A glutamate is the landmark of this site, a negative charge on a helix beside a stretch of nonpolar side chains and accessible backbone. It belongs to the target, an acyl dehydratase from Tepidamorphaceae, and the binder is a helical minibinder of 82 residues. All structures and outcomes here come from computer prediction, with nothing measured at the bench.

Target sequence: MREAVEYRGPRLAVGEFEALVGCRIGASRWITVDQATIDTFADLTGDHQFIHVDPDRARATPFGTTIAHGFLTLSLMGGLATEIMPQLAGAKLSINYGFDRLRFVAPVRSGARVRSVLGLKALDTGRPDFIECLFDASLEIEDEAKPAIVADWRTRAYL

Starting binder: MSDDDDENEFTEKILKRLFKKMAKKVKKATNLSDEEKEKIIKKAKRFVRVIKKISKNLTPEEIKEDAKKFEKRVLKYIKKKK

Co-folded model of the target and the binder:
Amino acid sequence: MREAVEYRGPRLAVGEFEALVGCRIGASRWITVDQATIDTFADLTGDHQFIHVDPDRARATPFGTTIAHGFLTLSLMGGLATEIMPQLAGAKLSINYGFDRLRFVAPVRSGARVRSVLGLKALDTGRPDFIECLFDASLEIEDEAKPAIVADWRTRAYL
Amino acid sequence: MSDDDDENEFTEKILKRLFKKMAKKVKKATNLSDEEKEKIIKKAKRFVRVIKKISKNLTPEEIKEDAKKFEKRVLKYIKKKK
């Protein structure tokens, strides 16, 4: 039986989180965003626009290939981040609280490799029942200067 | 195995250099009480512990960048206590 964990990063005390403010936390592994993954997401969400699911038509676009849905790339960024996201020692649960800013900067072509990169932008310890993290998050594309996503990502860890 | 040893060695070297540099600057600061100096050293030790815990997810260059950012925050704090 496998226990469910939301984040798999190291357990940190509050003072250790404070020490990371303004620092990079790390990068996840790379994954390939293949056409099968894109097609599955299209089926799941109902977004079958030709730029995602029709390689022959997509070849004629400036992209030259199909591209991943923006929301697929956002979902992958979140999943990959669980590998490196620090856990607050003593927290009972953590939630994805939202984004102060989110931009889809560059397309992710079918077959491209991506990874999540996190830094800790800010920490709010002013509430007794939770600690709020603001992460500097991005989804990088291998061998490309521009990331697929840049975001200011809020999470809450409840005590 | 040897790759893991090389990464650990680089991490230890970077962190040792950071800690020595910060300790030297704190020791020489004339505007700080012994208690204030102790607090800064404690924060530096805490930073070293955190970087060790996350270092598998960082390159040596990224560890150096984090160390520089921490050093900058400490020096800014020393300046403000003046």
């Amino acid at each position: 039986m496998r226990e469910a964990v939301e984040y798999r990063g190291p357990r940190l005390a509050v003072g250790e989180f404070e020490a990371l403010v303004g620092c990079r936390i790390g990068a996840s592994r790379w994954i390939t965003v293949d056409q099968a993954t894109i097609d599955t997401f299209a089926d799941l969400t109902g977004d079958h626009q030709f730029i995602h699911v029709d390689p022959d038509r997509a070849r004629a676009t400036p992209f030259g290939t199909t591209i991943a849905h923006g929301f697929l790339t956002l979902s992958l960024m979140g999943g990959l981040a669980t590998e490196i996201m620090p856990q607050l020692a003593g927290a009972k649960l953590s939630i994805n609280y939202g984004f102060d800013r989110l931009r889809f900067v560059a397309p992710v072509r079918s077959g491209a490799r991506v990874r999540s990169v996190l830094g800790l932008k800010a920490l709010d310890t002013g509430r007794p029942d939770f600690i709020e993290c603001l992460f500097d998050a991005s989804l990088e594309i291998e061998d490309e200067a521009k990331p697929a996503i840049v975001a200011d990502w809020r999470t809450r860890a409840y005590l | 195995m040897s790759d893991d040893d090389d990464e650990n060695e680089f991490t230890e070297k970077i962190l040792k250099r950071l800690f020595k540099k910060m300790a030297k600057k704190v020791k020489k600061a004339t505007n700080l009480s012994d208690e204030e100096k102790e607090k800064i050293i404690k924060k530096a030790k805490r930073f070293v512990r955190v970087i060790k815990k996350i270092s598998k997810n960082l390159t040596p260059e990224e560890i150096k960048e984090d160390a520089k950012k921490f050093e900058k925050r400490v020096l800014k704090y020393i300046k403000k206590k003046k």

That glutamate is target E16, which forms salt bridges with R49 and K53 on the binder's helix 2. The binder's helix 3 follows the target loop from V21 to R24. Each candidate mutates the template, meaning the best design so far, and is compared with it.

## Valine at 69

Is K69→V likely to improve, impair or maintain binding? It likely improves it. On binder helix 3, lysine touches target C23, whereas valine rests against both G22 and C23. A compact nonpolar side chain plausibly fits this loop better than a long, charged one. V69 enters the template.

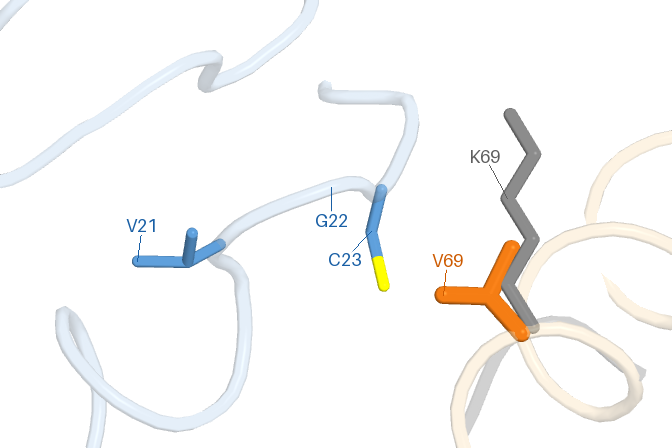
K69→V beside target V21, G22 and C23, with the old side chain gray, the new one orange and the target's residues blue. Dashes in these pictures mark polar contacts in a single prediction; the text counts only contacts that most of the models share.

## Lysine at 73

Does R73→K strengthen or weaken the predicted complex? It does neither. Further along binder helix 3, arginine hydrogen-bonds to the backbone of target A19, and lysine bonds to that of V21 instead. Either positive side chain seems able to serve these carbonyls. The template keeps R73.

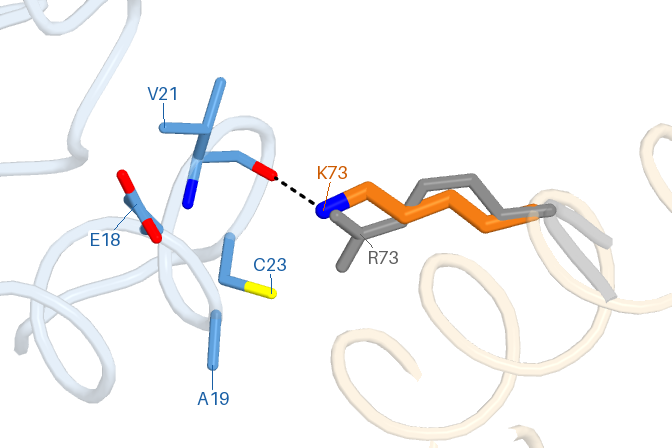
R73→K with target E18, A19, V21 and C23.

## Glutamate at 66

Is D66→E predicted to be affinity-enhancing, affinity-reducing or affinity-neutral? Strongly affinity-reducing. Both acids, on binder helix 3, touch target C23 and R24 and hydrogen-bond to the R24 backbone. However, binder L58 loses target I25 and G26, and binder V69 loses G22, although binder R46 gains A19. The extra methylene may shift how the binder sits. D66 stays.

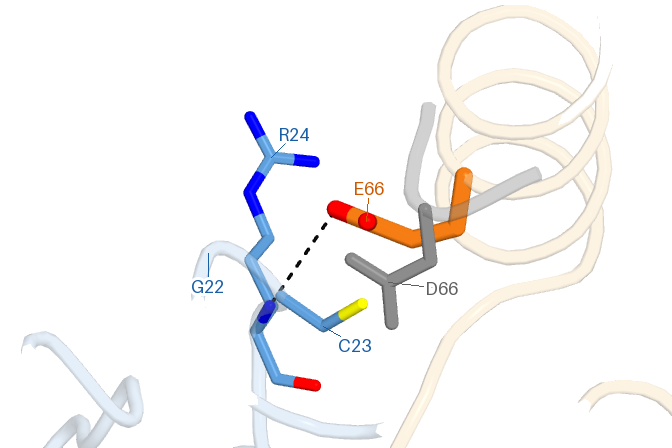
D66→E with target G22, C23 and R24.

## Methionine at 50

Could you say whether the modelled binder attaches better after V50→M? No, about as before. Valine on binder helix 2 meets target E16 and L20, and methionine also reaches A19. Meanwhile binder K53 gains a hydrogen bond to the target R11 backbone, and binder I54 loses target I25. The larger nonpolar group appears tolerated without net benefit, so V50 remains.

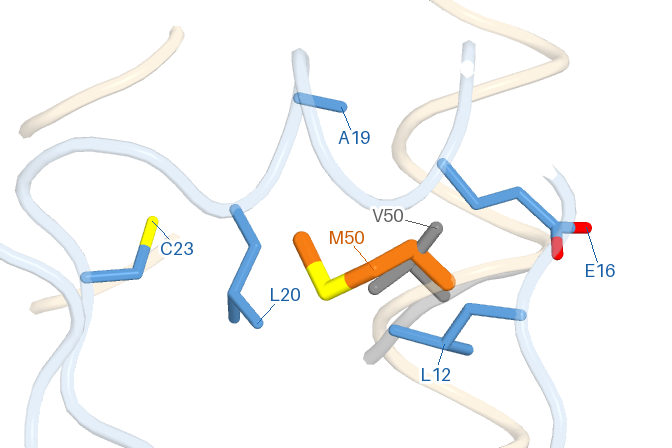
V50→M with target L12, E16, A19, L20 and C23.

## Methionine at 46

Does R46→M strengthen the binder's predicted hold? No, it stays roughly where it was. Both side chains, on binder helix 2, lie against target G15 and E16. Binder K53 and R73 gain hydrogen bonds to the backbones of target R11 and E18, respectively. The arginine makes no salt bridge here, which may be why its charge is dispensable. The template is unchanged.

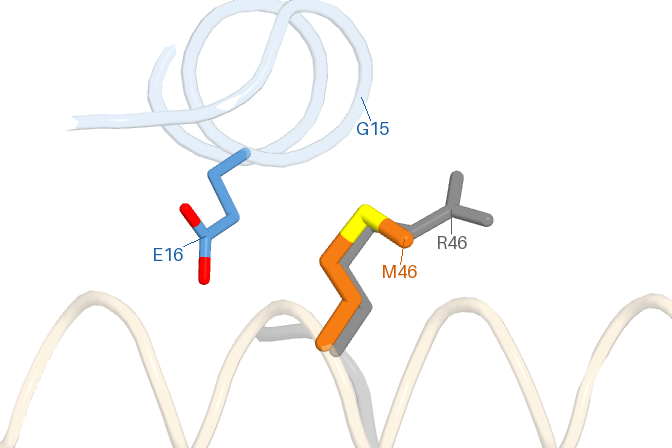
R46→M with target G15 and E16.

## Methionine at 57

Is predicted binding better after N57→M, or not? Not better; about the same. At the end of binder helix 2, both residues touch target I84 and form a backbone-to-backbone hydrogen bond with A27, which needs no particular side chain. Methionine adds target P10 and I25, and binder K53 bonds to the R11 backbone, but binder L58 loses G26. N57 stays.

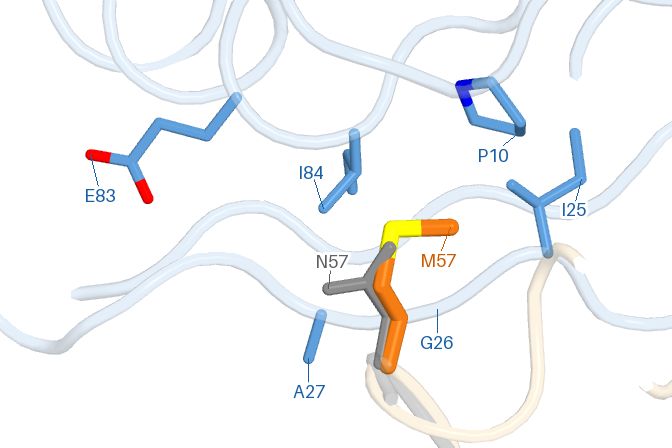
N57→M with target P10, I25, G26, A27, E83 and I84.

## Positions 49, 51, 54 and 58

Would you expect R49→S + I51→T + I54→L + L58→I to improve, impair or maintain binding? They likely impair it greatly. On binder helix 2, S49 trades the salt bridge with target E16 for a hydrogen bond, T51 loses a faint touch on L20, and L54 adds L20 to P10 and I25. In the following binder loop, I58 keeps target R24 but loses I25 and G26. The lost charge pair and strand contacts are plausible causes, but no single mutation can be blamed. None is kept.

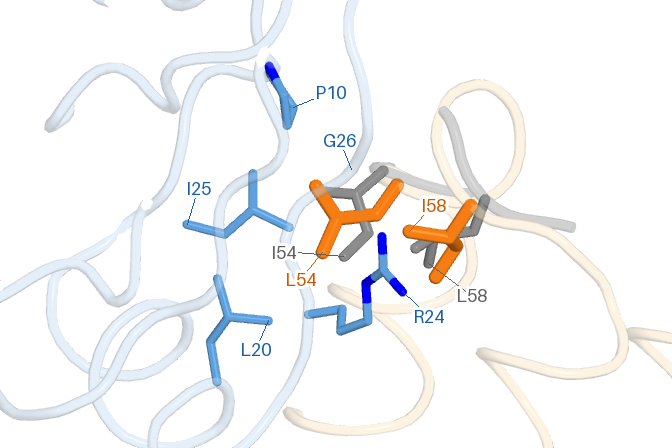
I54→L + L58→I with target P10, L20, R24, I25 and G26.

## Proline at 69

Does V69→P strengthen or weaken the modelled complex? It weakens it sharply. Valine's contacts with target G22 and C23 vanish, and proline makes no lasting ones. Binder R46 also loses target G15 and E16, and binder R73 loses its bond to A19. Proline lacks a backbone NH and probably distorts helix 3. V69 remains.

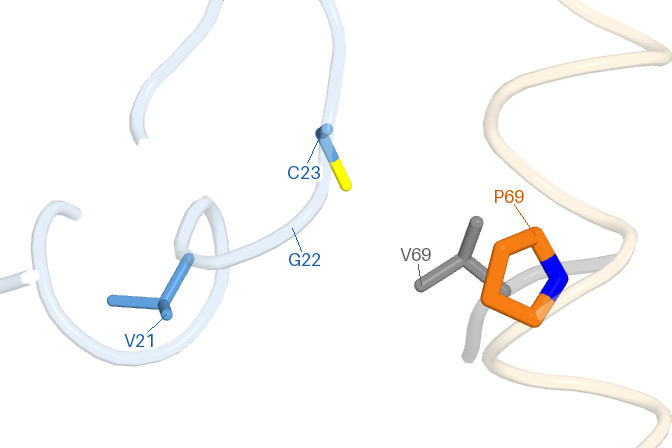
V69→P with target V21, G22 and C23.

## Arginine at 50

How would you categorise the predicted effect of V50→R on affinity? Strongly affinity-reducing. Binder V50 sits against target E16 and L20, but with arginine no reliable bound arrangement emerges, so new contacts cannot be read. Since methionine is tolerated, the likely trouble is a still longer, charged group beside L20. The template keeps valine.

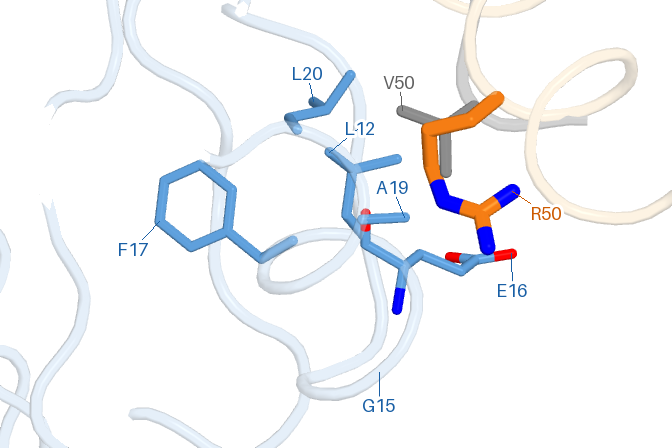
V50→R with target L12, G15, E16, F17, A19 and L20.

## Serine at 66

After D66→S, is the binder expected to attach better? No, it attaches less well. Serine still touches target C23 but loses aspartate's contact with R24 and the hydrogen bond to its backbone. Binder L58 also loses target G26. Serine may simply be too short to reach. D66 stays.

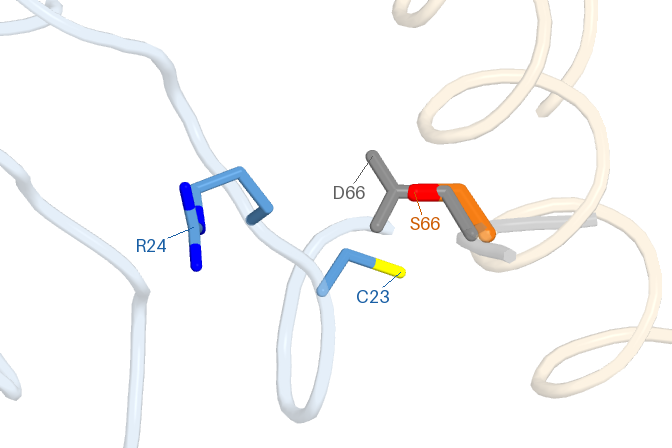
D66→S with target C23 and R24.

## Alanine at 46

Does R46→A strengthen the computed hold on the target? Yes, it does. Alanine keeps target E16 and gives up G15. Binder V50 gains target L12 as K53 loses it, and binder K53 and R73 gain bonds to the target R11 and E18 backbones. Those bonds also appear with methionine at 46, without benefit, so they cannot be the whole explanation. A small side chain perhaps lets helix 2 settle more comfortably. A46 joins V69 in the template.

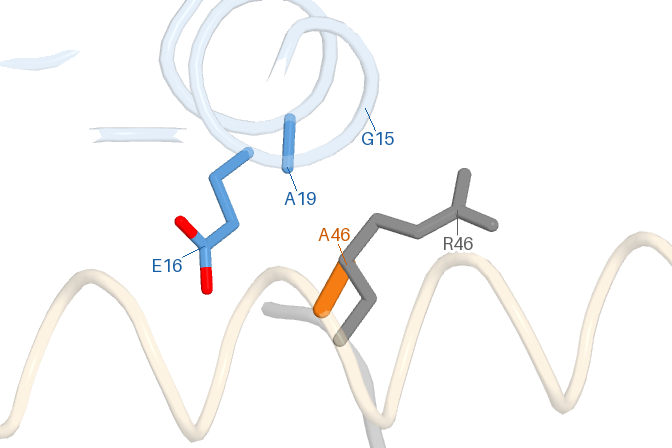
R46→A with target G15, E16 and A19.

## Asparagine at 66

Is modelled binding better after D66→N, or not? Not better; essentially unchanged. Asparagine keeps target C23 and the bond to the R24 backbone, though it no longer nestles against R24. Binder N57 loses its bond to target A27, and binder L58 loses I25 and G26. With serine and glutamate in mind, length and hydrogen bonding seem to matter more than charge. The template retains D66.

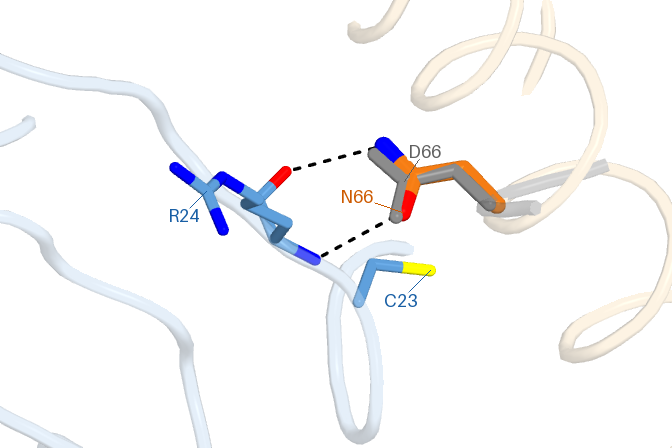
D66→N with target C23 and R24.

## Positions 49, 53, 65 and 73

Are R49→Q + K53→L + E65→Y + R73→Y likely to improve, impair or maintain binding? They likely impair it severely. Binder Q49 and L53 give up the salt bridges to target E16, and L53 also loses the R11 backbone bond, keeping only P10. On binder helix 3, Y65 makes a new contact with target R24, while Y73 loses arginine's bonds to the E18, A19 and V21 backbones. Losing so much polar anchoring probably drives the result, though individual shares are unknown. All are discarded.

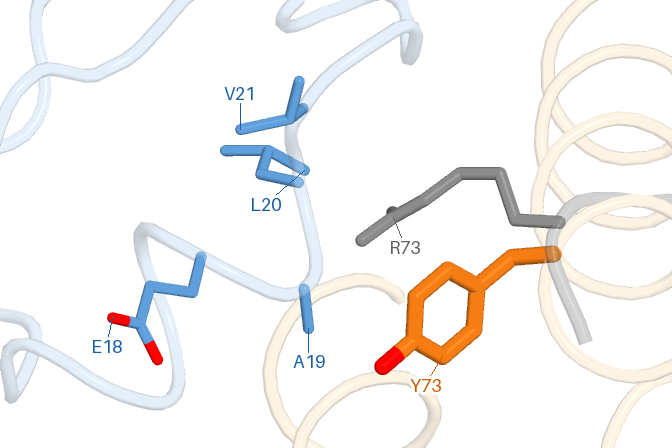
R73→Y with target E18, A19, L20 and V21.

## Glutamate at 66, alongside A46

With A46 in the template, does D66→E strengthen or weaken the predicted complex? It weakens it greatly, as before. Glutamate preserves aspartate's contacts with target C23 and R24, backbone bond included. Yet binder A46 loses target E16, binder F47 moves from A19 to C23, and binder L58 loses I25. This again suggests that the longer side chain displaces the binder. D66 stays.

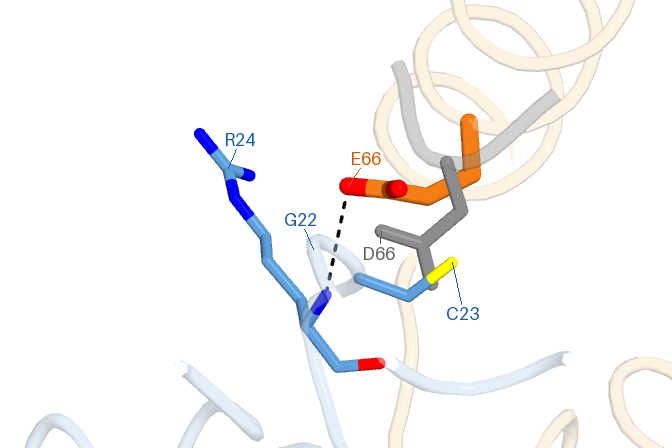
D66→E with target G22, C23 and R24.

## Positions 50, 57, 66 and 73

Is V50→A + N57→F + D66→N + R73→K predicted to enhance affinity, reduce it or leave it alone? The set is affinity-enhancing. Binder A50 keeps target E16 and L20 but loses L12, while F57 retains G26, I84 and the A27 backbone bond. Binder N66 keeps target C23 and the R24 backbone bond, and K73 bonds to A19 and V21 but no longer E18.

Binder F47 and I51 now lie against target L20, and binder R49 adds close contact with E16, hinting at a snugger helix 2. N66 and K73 are each neutral alone in earlier candidates, but neither A50 nor F57 is tested singly, so the credit belongs to the set. All four enter the template.

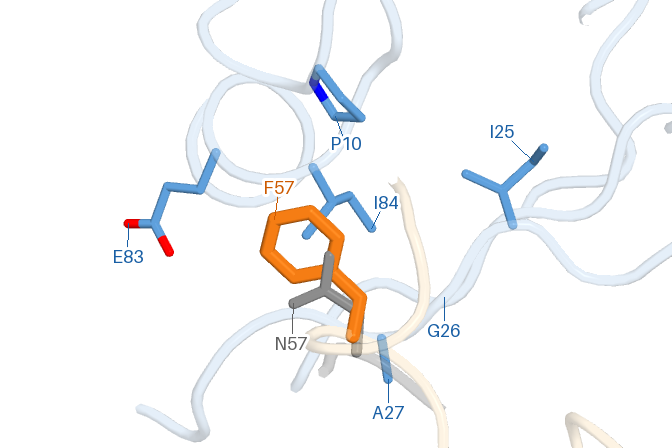
N57→F with target P10, I25, G26, A27, E83 and I84.

## Glutamine at 36

Does E36→Q strengthen the predicted hold? No, it remains about the same. This position on binder helix 2 makes no lasting target contact with either side chain, so removing its charge plausibly matters little. E36 stays.

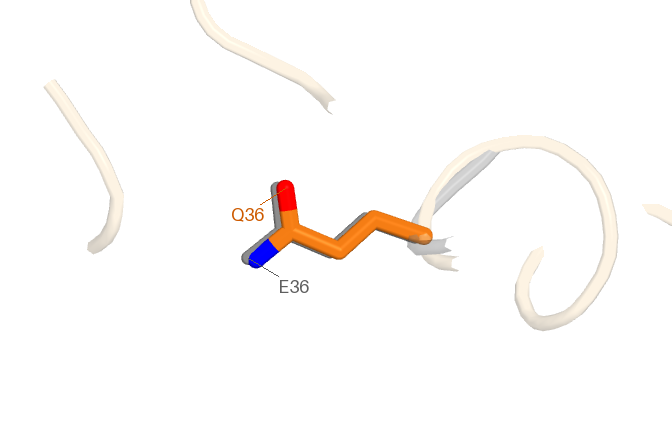
E36→Q, with no target residue close enough to be drawn.

## What this target wants

The best design carries R46→A + V50→A + N57→F + D66→N + K69→V + R73→K. It is predicted to bind far better than the start, with a confidently modelled interface.

Final binder: MSDDDDENEFTEKILKRLFKKMAKKVKKATNLSDEEKEKIIKKAKAFVRAIKKISKFLTPEEIKENAKVFEKKVLKYIKKKK

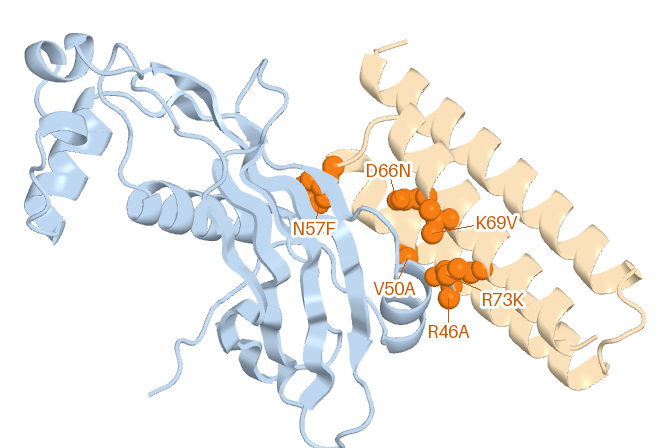
The whole final complex, with the target pale blue, the binder pale orange and side chains that differ from the start as orange spheres.

On binder helix 2, the predictions favor alanine at 46 and a nonpolar residue at 50, with F47, I51 and I54 gathered around target L20. They favor keeping positive R49 and K53 beside target E16, and L58 against target R24, I25 and G26, although these are replaced only in groups. Binder position 57 bonds to target A27 through its backbone and accepts varied side chains.

On binder helix 3, they favor a hydrogen-bonding residue of aspartate or asparagine length at 66, valine at 69 against target G22 and C23, and lysine or arginine at 73 facing the target backbone. Binder E62, never varied, pairs with target R24.

The predictions disfavor arginine at binder position 50, glutamate or serine at 66, proline at 69, and combinations that strip away the salt bridges to target E16.